# Side-chain replacements in a minibinder against a DUF2513 protein

The target is a DUF2513 domain-containing protein from Eubacteriales.

Target sequence: MILNYDCFRDVLLYIEEQDNMKLNGDFKRIMLKDIKDHFSGKYTEEDVQYCVKNLFDGRFLEGLYSIDDNYKYENCKIYDVTFEGHKLAESIRPDSIWRKSKAKLKSVGISSINMISAVCVEVAKVAVTDPKFITDIANGIFK

Starting binder: MREVHAIATREDGRYVLETDTSQFPEAILNGVTADEIESELRWFLSQIYPDEDLRIDVEITDAQ

All structures and outcomes here are computed predictions, not laboratory measurements.

## Round 1: P to V at position 25

The starting binder has no reliable modelled placement on the target, so its loop residue P25 has no assignable contacts. Is V here a gain, a loss or a wash?

Prediction: A wash.

Placement stays uncertain without proline's backbone restraint. The starting sequence remains the working design.

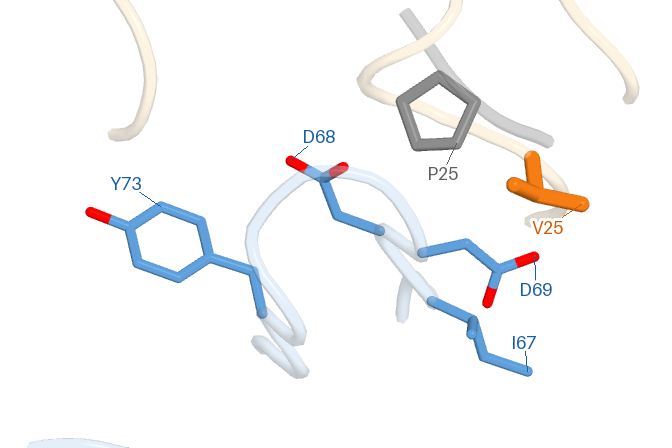
P to V at position 25, with the old side chain gray, the new one orange, and target I67, D68, D69 and Y73 blue. Dashes in these pictures mark polar contacts in a single prediction; the text goes by what most predictions agree on, which may be fewer bonds.

## Round 2: Q to W at position 23, P to R at 25, N to H at 30

Binder Q23 and P25 lie in a loop and N30 in strand 3, all without established contacts. Does the binder attach better after these replacements?

Prediction: No, it attaches less well.

There is still no dependable pose to explain why, and no single replacement can be blamed. All three are dropped.

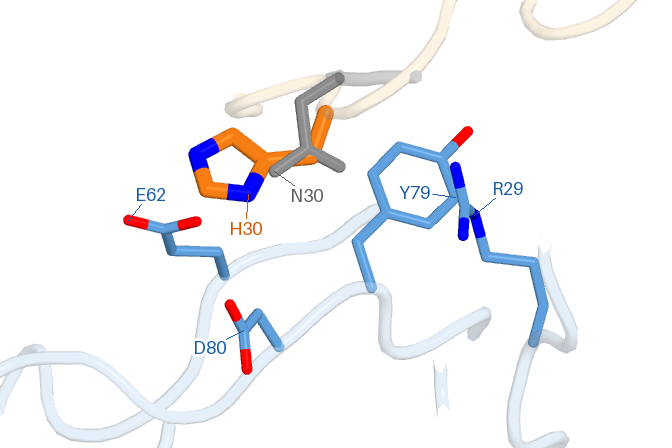
N to H at position 30, with the old binder laid onto the new pose, beside target R29, E62, Y79 and D80.

## Round 3: E to R at position 40

Binder E40, in helix 1, has no assignable partner. Is reversing its charge likely to strengthen binding?

Prediction: No, it probably weakens it.

With placement unresolved, contacts offer no explanation. E40 stays.

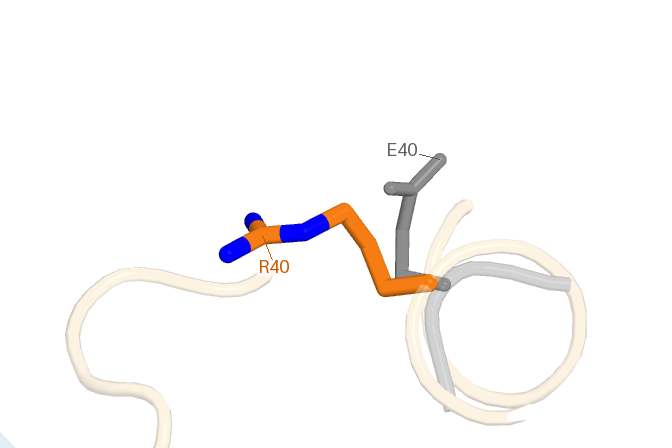
E to R at position 40, with the old binder laid onto the new pose and no target residue close enough to draw.

## Round 4: F to N at position 44

Binder F44 is also in helix 1, its contacts unknown. Is a small, polar N expected to increase affinity?

Prediction: No; little change is expected.

Neither version settles on the target, so this says little about what the ring could do in a formed interface. F44 stays.

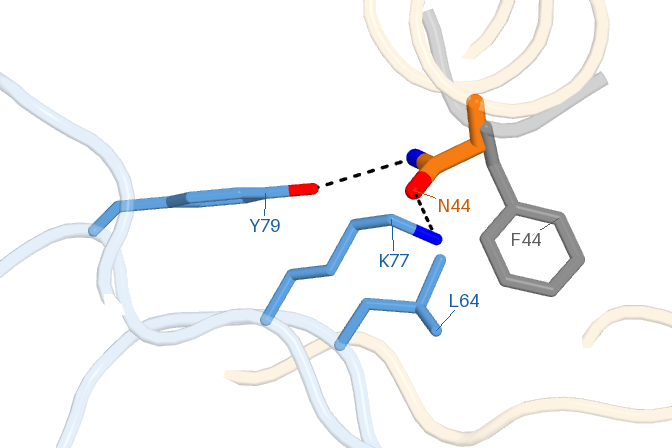
F to N at position 44, with the old binder laid onto the new pose, beside target L64, K77 and Y79.

## Round 5: A to I at position 27, I to L at 28, N to I at 30

These three residues of binder strand 3 have no defined contacts. Taken together, are the replacements a gain, a loss or a wash?

Prediction: A gain.

A credible pose appears. Binder I27 rests against target L64, and binder I30 against target F56, R59 and E62. Binder L28 and I30 form backbone-to-backbone hydrogen bonds with target Y65 and G63, respectively. This suggests two strands pairing, helped by isoleucine's nonpolar surface and preference for strands. The replacements share the credit, and all enter the working design.

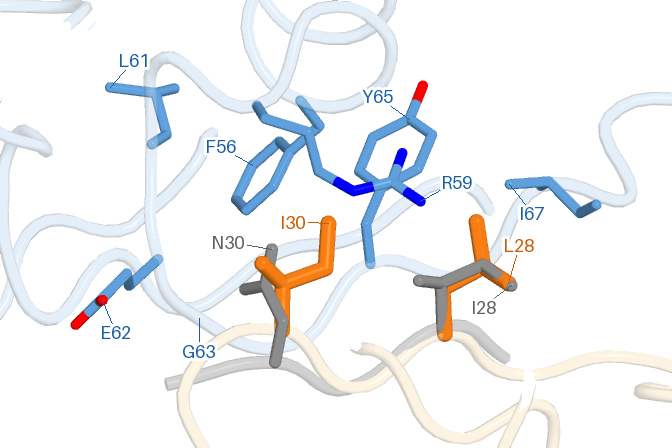
N to I at position 30 and I to L at position 28, with target residues including F56, R59, E62, G63 and Y65.

## Round 6: I to R at position 30

Binder I30 touches target F56, R59 and E62 and pairs with the G63 backbone. Would you say the binder attaches better with R?

Prediction: No, it attaches less well.

The pose becomes uncertain. Although target E62 offers an opposite charge, arginine may be repelled by target R59 and suit F56 less than a compact hydrophobic group does. I30 stays.

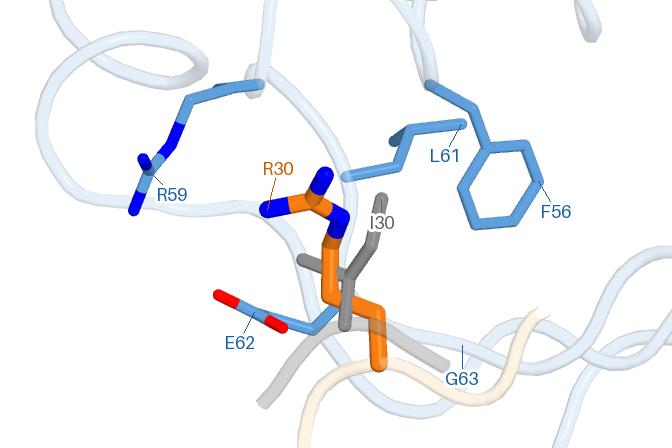
I to R at position 30, among target F56, R59, L61, E62 and G63.

## Round 7: G to N at position 31

Binder G31, in the loop after strand 3, only grazes target E62. Is N likely to strengthen binding?

Prediction: No, it probably weakens it greatly.

No reliable placement remains. So faint a contact hardly explains this; the loop may need glycine's small size or unusual backbone angles. G31 stays.

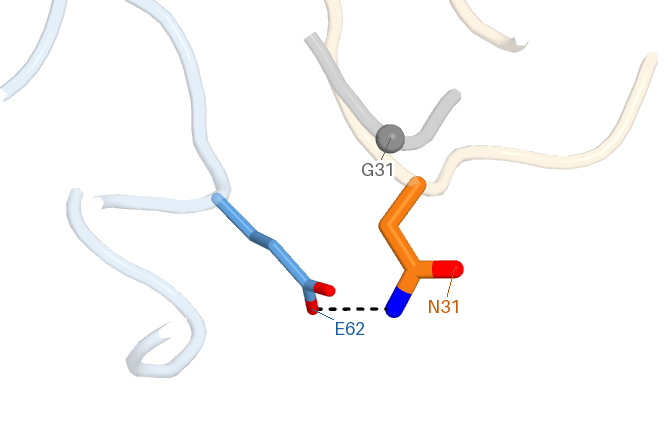
G to N at position 31, beside target E62.

## Round 8: E to P at position 26

Binder E26, in the loop before strand 3, brushes target S66 and I67. Is P expected to increase affinity?

Prediction: Yes, an increase is expected.

P26 itself only skims target Y65 and S66, but its neighbours gain contacts. Binder P25 makes a backbone hydrogen bond to target S66 and meets Y73, while binder L28 settles against target Y65. Proline may stiffen the loop in a helpful shape. P26 joins the working design.

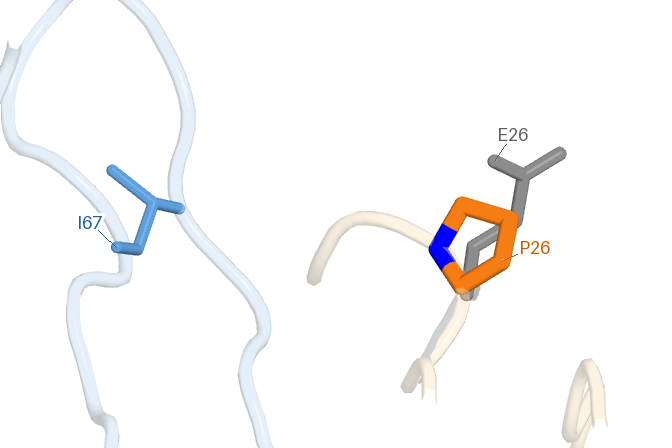
E to P at position 26, beside target I67.

## Round 9: L to F at position 28

In strand 3, binder L28 lies against target Y65 and shares a backbone hydrogen bond with it. A quick check on F: gain, loss or wash?

Prediction: A large gain.

F28 keeps both interactions, and binder I48 now reaches target Y73. An aromatic ring plausibly fits Y65 better and helps seat the binder's helix. F28 is carried forward.

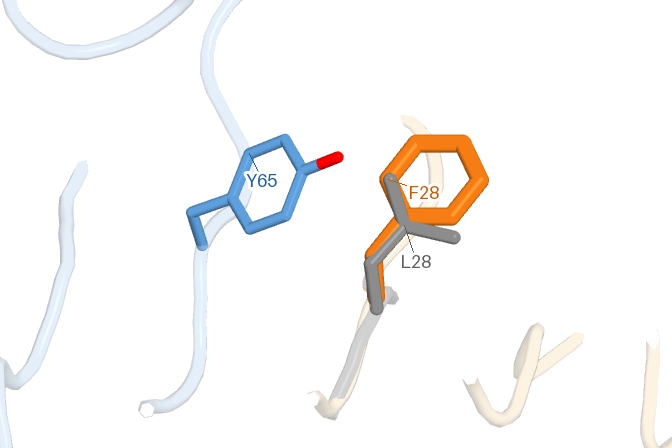
L to F at position 28, beside target Y65.

## Round 10: F to L at position 44

In the working design, helix residue F44 sits against target L64, S66 and N75. Does the binder attach better with L?

Prediction: No, it attaches far less well.

The model can no longer place the binder with confidence. Leucine is hydrophobic too, so the ring's size and flat shape probably matter. F44 stays.

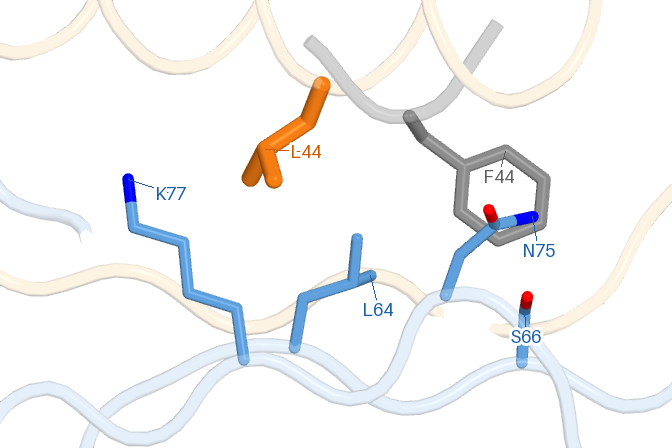
F to L at position 44, with target L64, S66, N75 and K77.

## Round 11: R to Y at position 14, F to W at 24, P to S at 25

Binder R14, in strand 2, forms a salt bridge with target D57 and a hydrogen bond with Y65, though it lies near the like-charged target R59. In the binder's loop, F24 touches target Y73, while P25 lies against target S66, I67, D68 and Y71, its backbone hydrogen-bonded to S66. Are these replacements likely to strengthen binding?

Prediction: No, they probably weaken it greatly.

The pose is no longer dependable. A lost charge pair, a bulkier ring or a looser loop could each contribute, but their effects cannot be separated. None is kept.

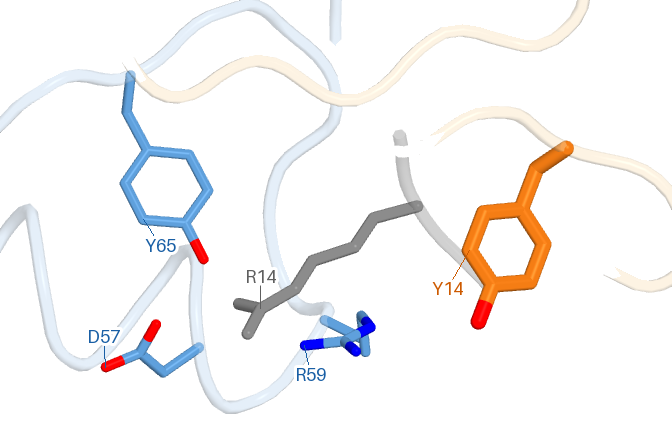
R to Y at position 14, with the variant laid onto the earlier pose, beside target D57, R59 and Y65.

## Round 12: F to M at position 28

Binder F28 meets target Y65 through both packing and backbone pairing. Is a flexible M expected to increase affinity?

Prediction: No; a large decrease is expected.

M28 retains both interactions. Binder P26 even gains contact with target I67, and binder W43 and Q47 with target E74. However, binder D12 loses its salt bridge to target R59, and binder R14 its hydrogen bond to target Y65. The ring may therefore support these polar links, a job the added contacts apparently cannot make up for. F28 stays.

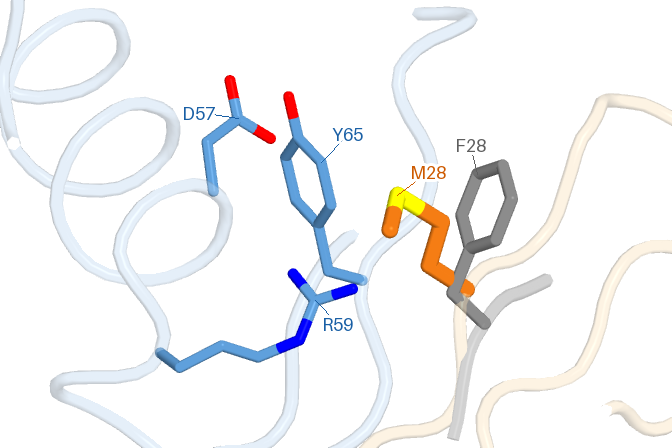
F to M at position 28, with target D57, R59 and Y65.

## Round 13: F to Q at position 44

From the helix, binder F44 covers target L64, S66 and N75. Is Q a gain, a loss or a wash?

Prediction: A large loss.

Placement becomes unreliable. A polar amide probably substitutes poorly for a ring against target L64. The similar N may have been neutral in round 4 because there was no settled interface to lose. F44 stays.

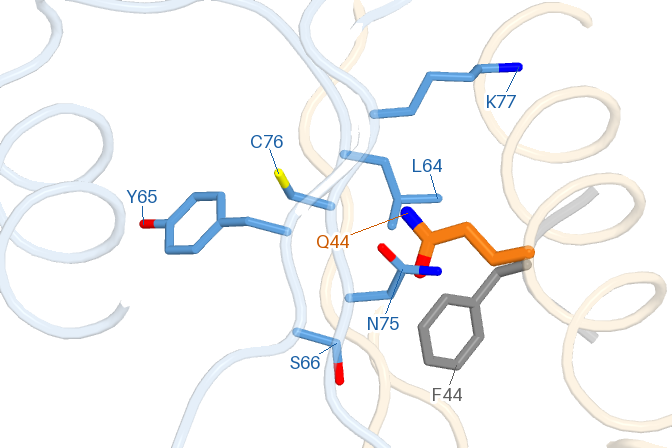
F to Q at position 44, with the variant laid onto the earlier pose, near target residues including L64, S66 and N75.

## Round 14: E to R at position 40

In the working design, helix residue E40 forms a salt bridge with target K77 and both touches and hydrogen-bonds to target Y79. In this setting, does the binder attach better with R?

Prediction: No, it attaches far less well.

No trustworthy pose emerges. Arginine would turn attraction to target K77 into repulsion, a likely cause that is also consistent with round 3. E40 stays.

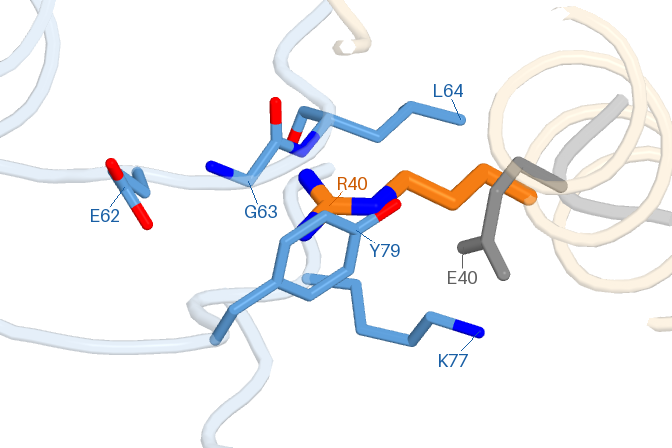
E to R at position 40, with the variant laid onto the earlier pose, near target E62, G63, L64, K77 and Y79.

## Round 15: L to W at position 29

Binder L29, in strand 3, leans on target L64. Is the larger W likely to strengthen binding?

Prediction: No, it probably weakens it greatly.

The binder loses its defined placement. Binder I27, W43 and F44 already gather around target L64, so there may be no room for another large ring. L29 stays.

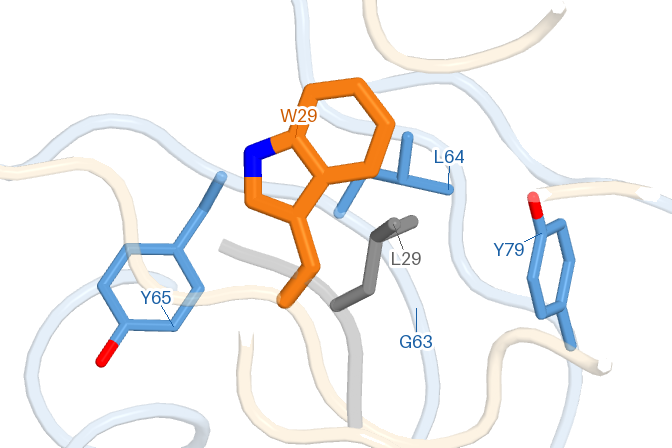
L to W at position 29, with target G63, L64, Y65 and Y79.

## Round 16: P to Y at position 26

In the working design, loop residue P26 hydrogen-bonds through its backbone to target S66. Is Y expected to increase affinity?

Prediction: No; a large decrease is expected.

The pose turns uncertain. Like the original glutamate, tyrosine lacks proline's backbone restraint, which supports the idea that loop shape matters here. P26 stays.

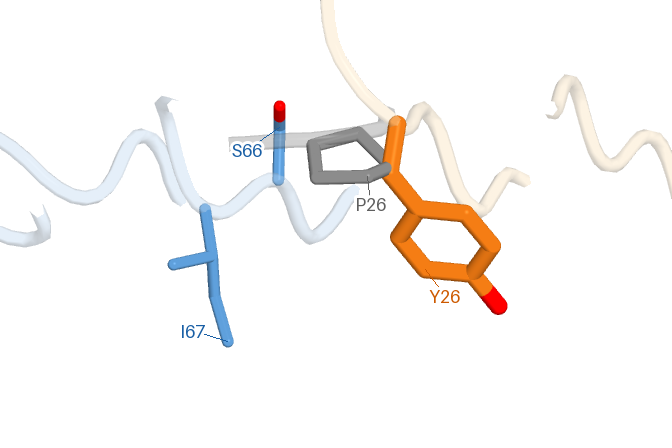
P to Y at position 26, beside target S66 and I67.

## The resulting design

The best design overall comes from round 9. It carries I27, F28, I30 and P26 as its changes, has a confidently modelled interface, and is predicted to bind far better than the start.

Final binder: MREVHAIATREDGRYVLETDTSQFPPIFLIGVTADEIESELRWFLSQIYPDEDLRIDVEITDAQ

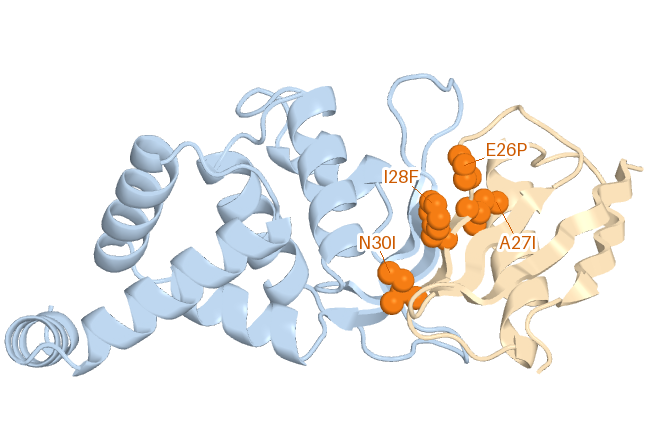
The whole final complex, with the target pale blue, the binder pale orange, and side chains that differ from the start as orange spheres.

## What this target wants from a binder

The predictions favor a binder strand that pairs with the backbone of target G63 and Y65. Along it, they prefer aromatic F28 against target Y65 and hydrophobic I30 near target F56, with aliphatic I27 and L29 against target L64. I27 is never tested alone. Rigid P26 and small G31 suit the flanking loops.

On the binder's helix, they favor acidic E40 facing target K77 and Y79, and aromatic F44 beside W43 over target L64. Binder D12 and R14 add salt bridges to target R59 and D57, while binder F24 and I48 meet target Y73, though their separate contributions are untested.

Once this interface forms, the predictions argue against arginine at binder position 30 or 40, tryptophan's bulk at 29, giving up the ring at 28 or 44, and replacing P26 or G31.